How does a protein grip a surface made largely of β-strand? This site on 2,4-dihydroxyhept-2-ene-1,7-dioic acid aldolase mixes backbone hydrogen-bonding groups with oily, acidic and basic side chains, and any polar group buried there needs a partner to replace water. The binder is a nanobody, and every structure and every verdict on its binding comes from computation rather than experiment.

Target: MKTSTDIKTESAHKYIAQLCKHFAHKVESTFSIDHEAKTAEGLTKFPMGQAVFTAKDNVLSVRAECENEQACKAMQGVFDSHIVKFAFREELEYKWLIE

Starting nanobody: QVQLQESGGGLVQAGGSLRLSCAASERISSFAVMGWFRQGPGKEREFAAAITIIRGTTYYADSVKGRFTISRDNDKNTVYLQMNSLKPDDTAVYYCAAAKQVDLSRVQYASQYDYWGQGTQVTVSS

This is the structural model for those sequences.
Amino acid sequence: MKTSTDIKTESAHKYIAQLCKHFAHKVESTFSIDHEAKTAEGLTKFPMGQAVFTAKDNVLSVRAECENEQACKAMQGVFDSHIVKFAFREELEYKWLIE
Amino acid sequence: QVQLQESGGGLVQAGGSLRLSCAASERISSFAVMGWFRQGPGKEREFAAAITIIRGTTYYADSVKGRFTISRDNDKNTVYLQMNSLKPDDTAVYYCAAAKQVDLSRVQYASQYDYWGQGTQVTVSS
């Protein structure tokens, strides 16, 4: 089961680095960032599933795979609660899709 | 513990080709970037090429652009360096390197890489 979102922000690449650096304290989490291109990519392996983050053209894309809908909603909650802390200078608007 | 194992080095005549392989002891998806550095006789270790694991974006030192191609195969857990049009100046020990976090504007710096192989010798004769 998959869930995804796309978030328009000029700081997409920086948020990926902040998220993945934070998660690396607890779980397997990696990232690469290019400050000149404003791109980034990251992978975090949570207990309930894994998420791939990408930043390109000022869009933060999140793509997650989870065992079931409850796991997908748990992962959405983990992302939501963390991004609000890092994006304290702006109001992000986004919606999750479940497939 | 993470282990990187290089193979494919050897002796080749100028103008020839070699393909280096770097096998990782864990899934390469556990890294953000893998790359190759080289150290020639009496020289400092220098950057050759790197590839990001998720999207496969490649980076090359100017001295190897157009001659070397880095690639990865996630299923085989391996990164490759295809070296064409080899020159005597390419003679070096080639080291595989990897990092879990990287600033790609600094991808050429060895300090960005936390994991290193033991190296494989490439010798290019005239």

Numbering runs sequentially along each chain, not by an antibody scheme. All substitutions are in the nanobody and build on the current lead, initially the starting design.

Problem: CDR2's Arg55 forms a salt bridge and a backbone hydrogen bond with target Glu41, while CDR3's Val102 pairs its backbone with target Phe31 and Ile33. What follows from arginine 55 to proline plus valine 102 to leucine?

Solution: The pair is predicted to destabilize the complex severely, leaving no reliable binding arrangement. Proline lacks a backbone NH and leucine favors strands less than valine, but either could be responsible.

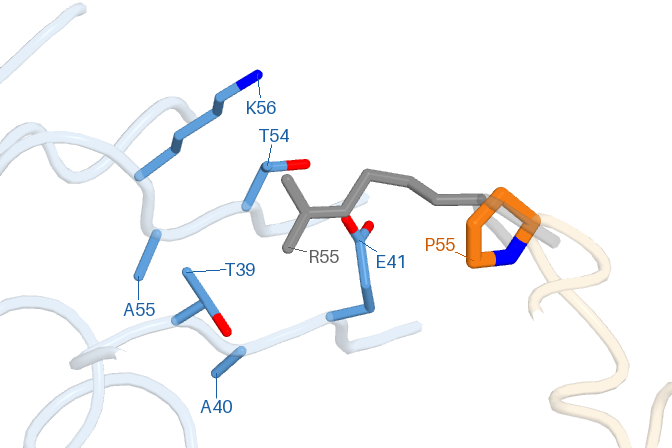
Arginine 55 to proline near target Glu41, with the old side chain gray, the new one orange and target residues blue. These views use one predicted model apiece and draw its polar contacts as dashes; the text counts only contacts that most of the models share.

Problem: CDR1's Phe31 only grazes target Thr30. What does phenylalanine 31 to serine do?

Solution: It is predicted to boost binding greatly and becomes the current lead. Serine also just grazes Thr30, but nanobody Ser30 gains hydrogen bonds to target Glu28 and Lys45, and nanobody Ile54 shifts its packing from target Leu43 to Val52. Removing the ring probably lets CDR1 settle closer.

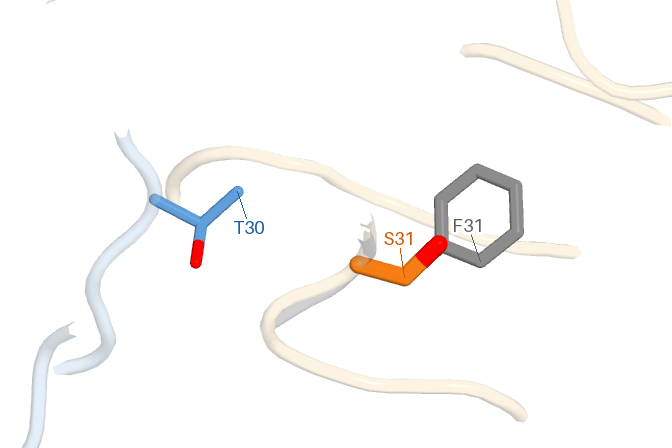
Phenylalanine 31 to serine beside target Thr30.

Problem: Val102 holds target Phe31 and Ile33 through its backbone. How does valine 102 to isoleucine fare?

Solution: Predicted binding is unchanged, and valine stays. Isoleucine keeps the pairing and adds contact with target Ser32, perhaps offset by nanobody Ser30 losing its bond to target Lys45.

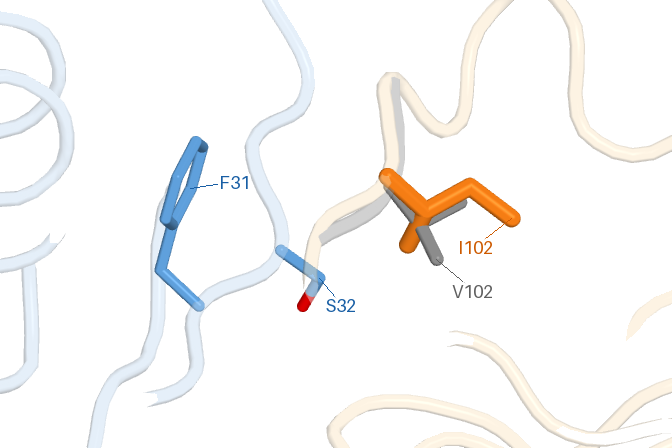
Valine 102 to isoleucine beside target Phe31 and Ser32.

Problem: CDR3's Val107 has no lasting target contact. Does valine 107 to isoleucine matter?

Solution: The modelled complex is about as stable, so the current lead stands. The longer side chain finds no partner either.

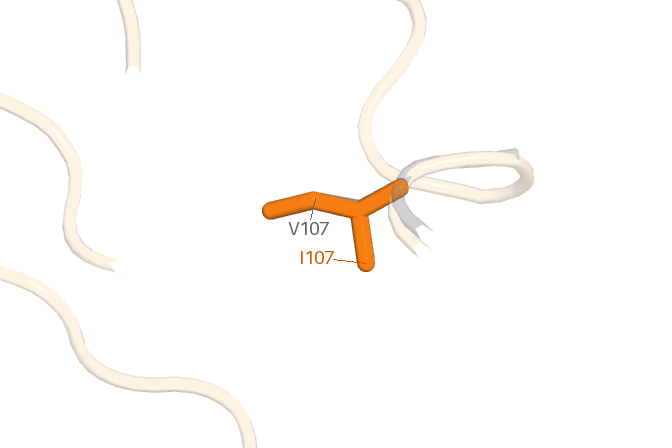
Valine 107 to isoleucine, with no target residue close enough to draw.

Problem: Arg55 now rests against target Glu41 and bonds to it through the backbone. What about arginine 55 to tyrosine?

Solution: This is predicted to preserve binding and is not adopted. Tyrosine keeps those contacts and hydrogen-bonds to target Thr54, while target Lys45 switches from nanobody Ser30 to Ser29. A positive charge seems dispensable here.

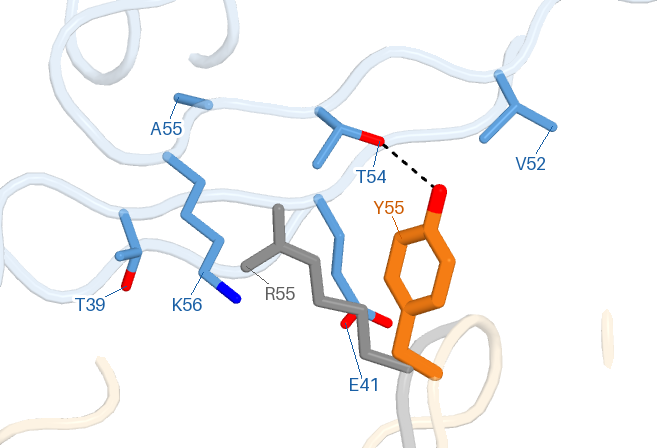
Arginine 55 to tyrosine near target Glu41 and Thr54.

Problem: CDR2's Tyr59 brushes target Asp34. What comes of tyrosine 59 to asparagine?

Solution: Computed binding holds level, and tyrosine remains. Asparagine loses the contact, which probably contributed little.

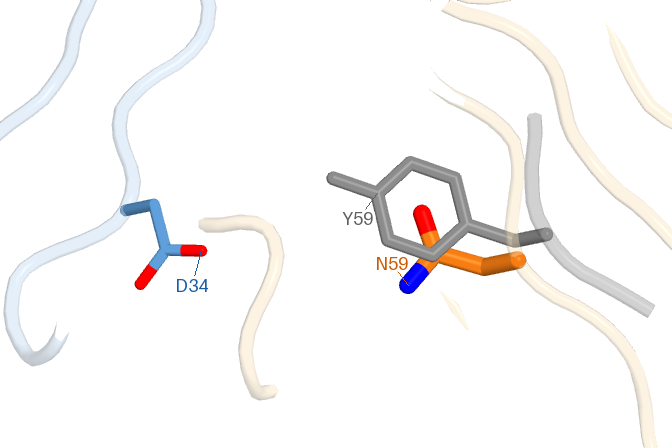
Tyrosine 59 to asparagine near target Asp34.

Problem: CDR3's Asp103 lightly touches target Ile33 and His35. What is the effect of aspartate 103 to leucine?

Solution: Predicted stability stays much the same, as does the current lead. Leucine touches both just as lightly, apparently burying too little surface to help.

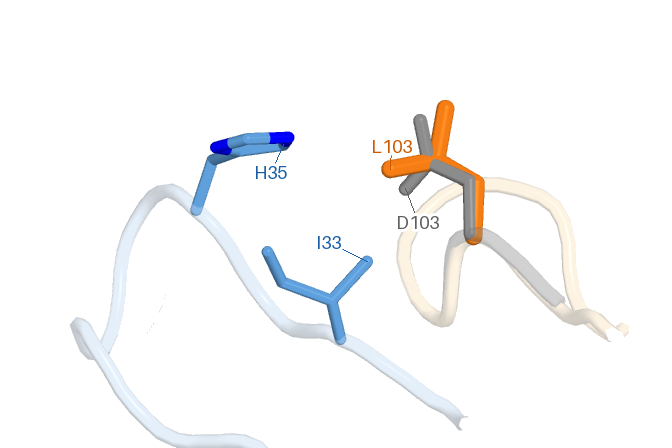
Aspartate 103 to leucine near target Ile33 and His35.

Problem: CDR3's Gln101 lies against target Phe31. How does the complex respond to glutamine 101 to leucine?

Solution: The substitution is predicted to diminish binding and is dropped. Leucine contacts both Thr30 and Phe31 on the target, so packing does not explain the loss. Glutamine's amide may suit the nearby polar backbone better.

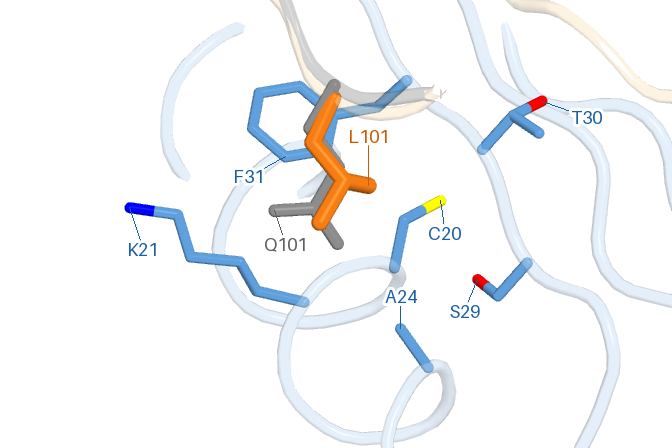
Glutamine 101 to leucine among target Cys20, Ser29, Thr30 and Phe31.

Problem: Arg55 still leans on target Glu41, with a backbone hydrogen bond to it. Where does arginine 55 to serine lead?

Solution: Serine is predicted to stabilize the complex, giving a new current lead. It keeps the backbone bond and adds another hydrogen bond to Glu41, although nanobody Thr52 and Ser30 lose theirs to target Glu41 and Lys45. A short hydroxyl side chain may meet this glutamate more readily than arginine or tyrosine can.

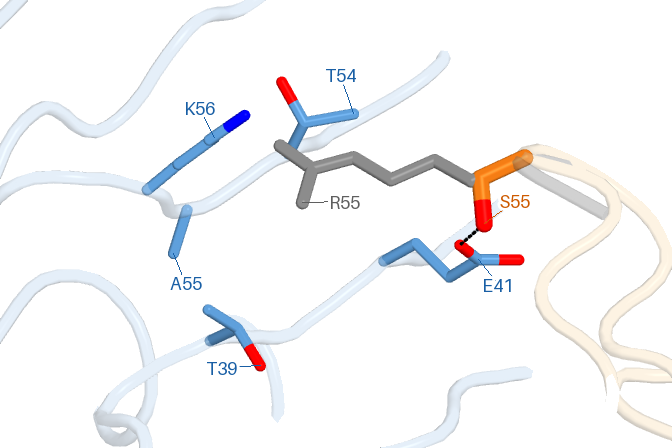
Arginine 55 to serine near target Glu41 and Lys56.

Problem: CDR1's Arg27 sits near target Lys45, a like charge. What happens with arginine 27 to aspartate?

Solution: No shift in binding is predicted, and arginine stays. Aspartate removes the like-charge pairing but scarcely reaches Lys45, and water probably screens both charges.

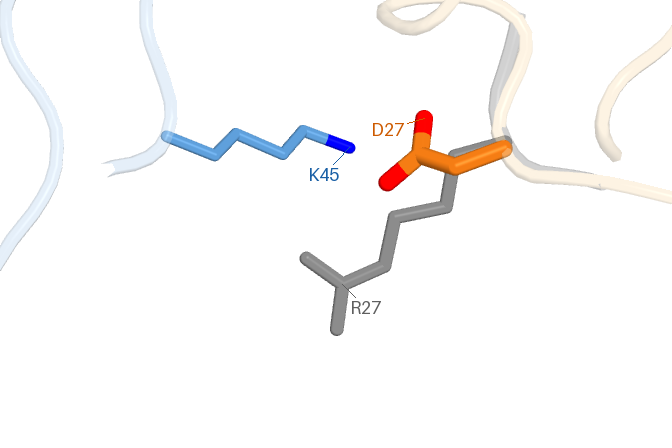
Arginine 27 to aspartate near target Lys45.

Problem: CDR1's Ser29 skims target Glu28, Thr30, Leu43 and Lys45, while CDR3's Ala110 makes no stable contact. What do serine 29 to asparagine and alanine 110 to proline do together?

Solution: They are predicted to boost binding, and both enter the current lead. Asparagine packs against Leu43 and hydrogen-bonds to Lys45, which also regains its bond to nanobody Ser30. Proline stays off the target but could stiffen CDR3, so the credit cannot be divided.

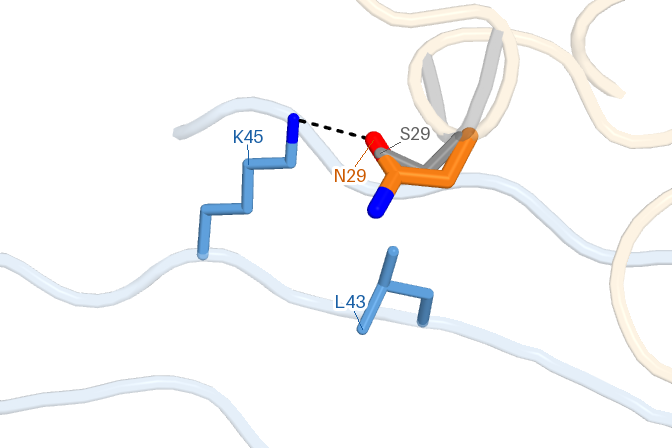
Serine 29 to asparagine beside target Leu43 and Lys45.

Problem: CDR3's Lys100 lies against target Thr30 and pairs its backbone with target Phe31. What does lysine 100 to arginine bring?

Solution: The design is predicted to bind about equally and is set aside. Arginine loses the Thr30 contact but retains the backbone bond, likely the more important interaction.

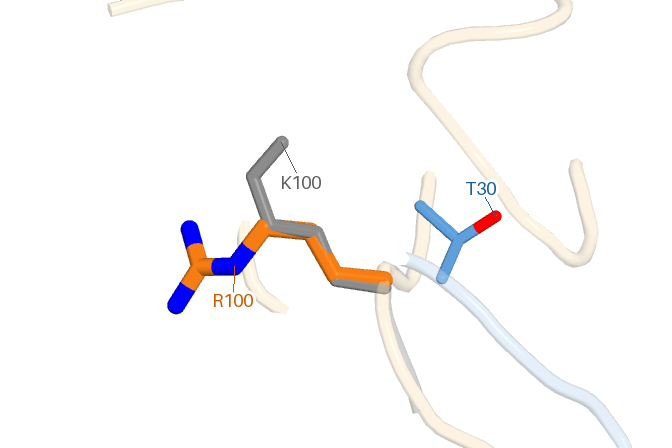
Lysine 100 to arginine beside target Thr30.

Problem: CDR3's Tyr109 makes no persistent target contact. Does tyrosine 109 to leucine register?

Solution: Modelled stability is similar, and tyrosine is kept. Leucine likewise stays clear of the target.

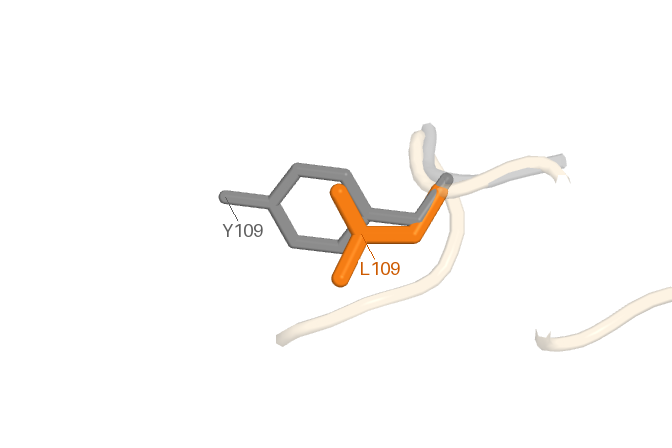
Tyrosine 109 to leucine, with no target residue close enough to draw.

Problem: Val102 still pairs with target Phe31 and Ile33. How does valine 102 to isoleucine behave in this newer background?

Solution: Again predicted binding is unchanged, and valine stays. Isoleucine reaches target Ser32 and nanobody Gln101 bonds to the backbone of target Cys20 and Ser29, while nanobody Lys100 leaves target Thr30. The added contacts bring no evident benefit.

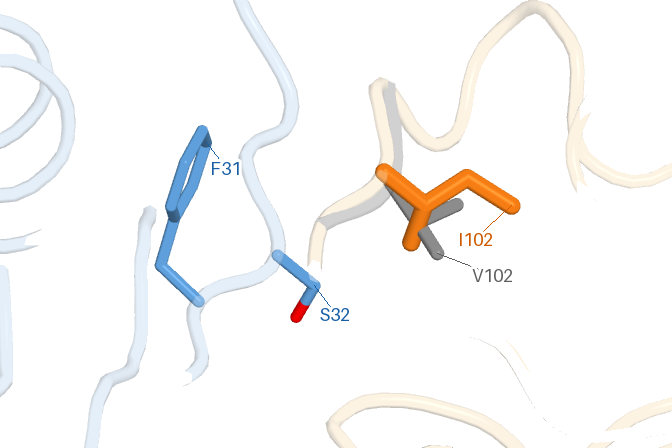
Valine 102 to isoleucine near target Phe31 and Ser32.

Problem: CDR1's Ala32 sits against target Phe31. What results from alanine 32 to lysine?

Solution: Binding is predicted to diminish sharply, and the substitution is discarded. No dependable docking emerges, probably because a long, charged chain cannot fit where a methyl group meets the ring.

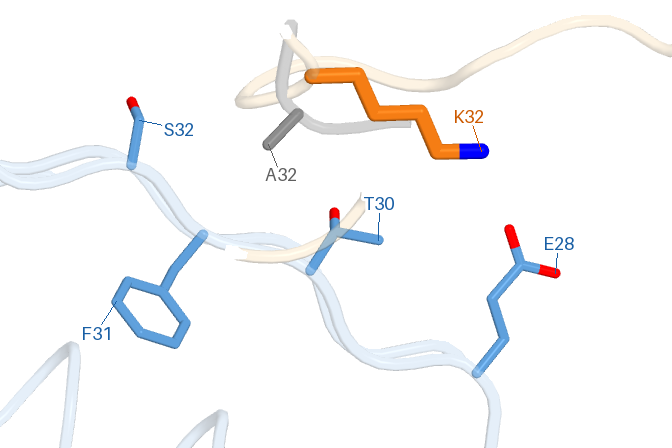
Alanine 32 to lysine near target Thr30, Phe31 and Ser32.

Problem: CDR3's Asp114 has no regular partner on the target. What does aspartate 114 to serine change?

Solution: Computed binding barely moves, leaving the current lead in place. Serine also makes no contact, so this charge seems unimportant.

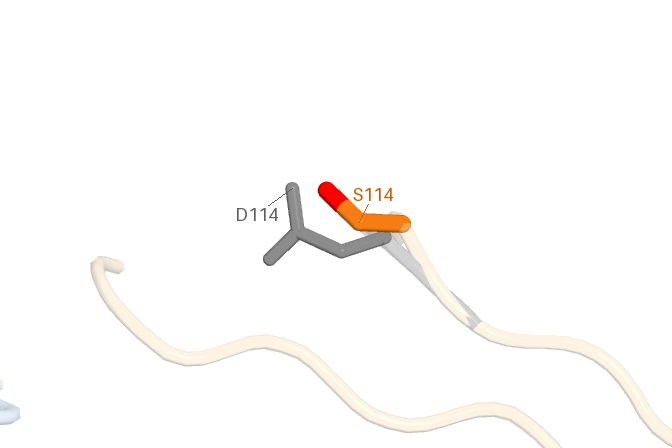
Aspartate 114 to serine, with no target residue close enough to draw.

Problem: CDR1's Val33 grazes target Ser32, and CDR2's Thr52 grazes target Ser32 and Glu41. What of valine 33 to isoleucine with threonine 52 to serine?

Solution: Together they are predicted to destabilize the complex greatly, and neither is kept. Serine bonds to Glu41, but isoleucine has no lasting contact. Nanobody Ile54 loses its backbone bond to Glu41 and its packing on target Val52, and nanobody Ser30 releases target Lys45. Either substitution may have displaced the loops.

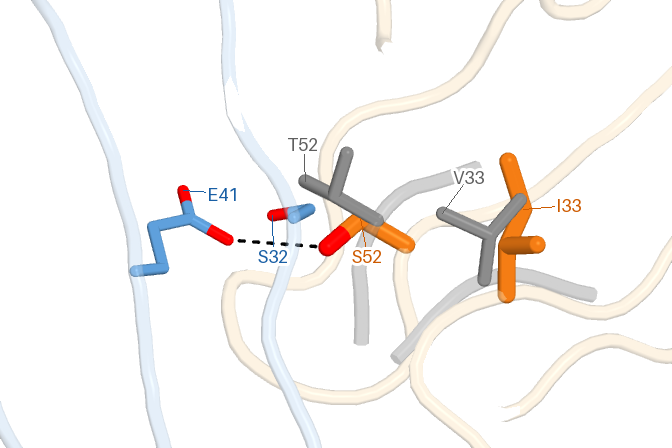
Threonine 52 to serine and valine 33 to isoleucine near target Ser32 and Glu41.

Problem: Val102 pairs with target Phe31 and Ile33, whereas CDR3's Ser111 lacks steady contact. How do valine 102 to isoleucine and serine 111 to glutamate combine?

Solution: Predicted stability is comparable, so the current lead remains. Isoleucine again adds target Ser32 as nanobody Lys100 loses target Thr30, plausibly an even trade, and glutamate finds no partner.

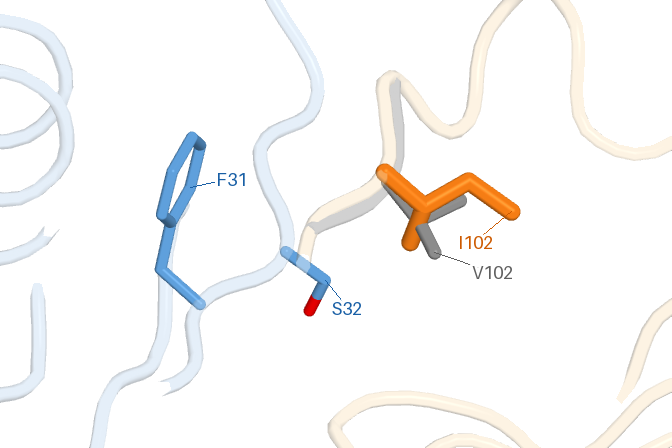
Valine 102 to isoleucine next to target Phe31 and Ser32.

Problem: CDR2's Ile53 only brushes target Glu41. What follows from isoleucine 53 to leucine?

Solution: Leucine is predicted to diminish binding and is rejected. Contacts do not explain this, since it brushes Glu41 too. Isoleucine's β-branch may help shape the loop.

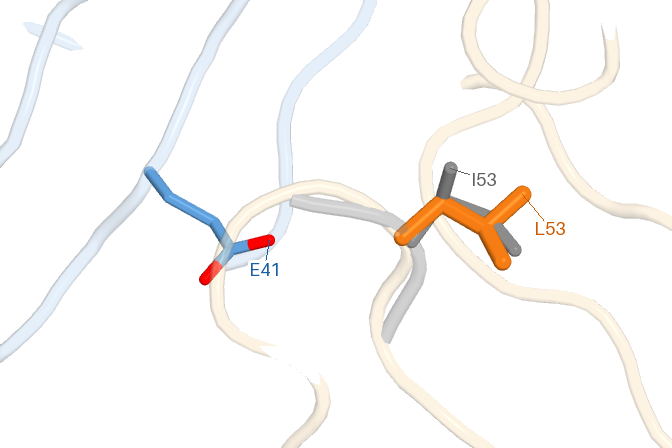
Isoleucine 53 to leucine near target Glu41.

The best design overall carries serine 29 to asparagine, phenylalanine 31 to serine, arginine 55 to serine and alanine 110 to proline. It has a confidently modelled interface and is predicted to bind far better than the start.

Final nanobody: QVQLQESGGGLVQAGGSLRLSCAASERINSSAVMGWFRQGPGKEREFAAAITIISGTTYYADSVKGRFTISRDNDKNTVYLQMNSLKPDDTAVYYCAAAKQVDLSRVQYPSQYDYWGQGTQVTVSS

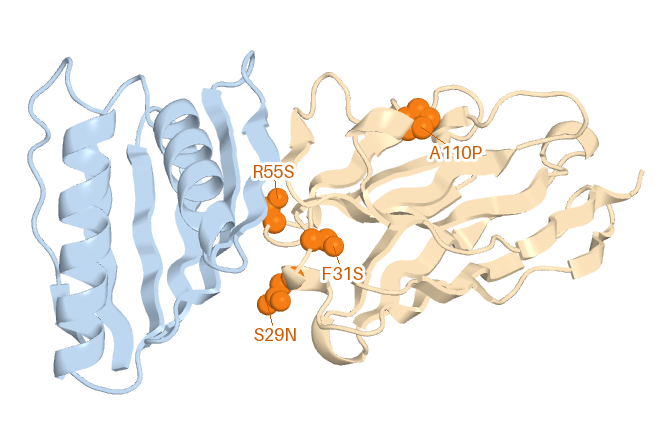
The final complex, with the target pale blue, the nanobody pale orange and side chains that differ from the start as orange spheres.

The predictions favor a nanobody whose positions 100, 102 and 104 pair their backbone with target Phe31 and Ile33, with valine or isoleucine at 102. Against target Phe31, they prefer the nanobody's small Ala32 and polar Gln101. In CDR2, Ile54 covers target Leu43 and Val52 and joins the short, polar Ser55 in bonding to target Glu41. In CDR1, they favor serine at 31, with Asn29 and Ser30 offering hydrogen bonds to target Lys45 and Ser30 also to target Glu28.

They argue against lysine at nanobody position 32, a return to phenylalanine at 31, and leucine at 53 or 101. Proline 55 with leucine 102, and isoleucine 33 with serine 52, are also combinations to avoid, while single substitutions away from the interface offer little predicted gain.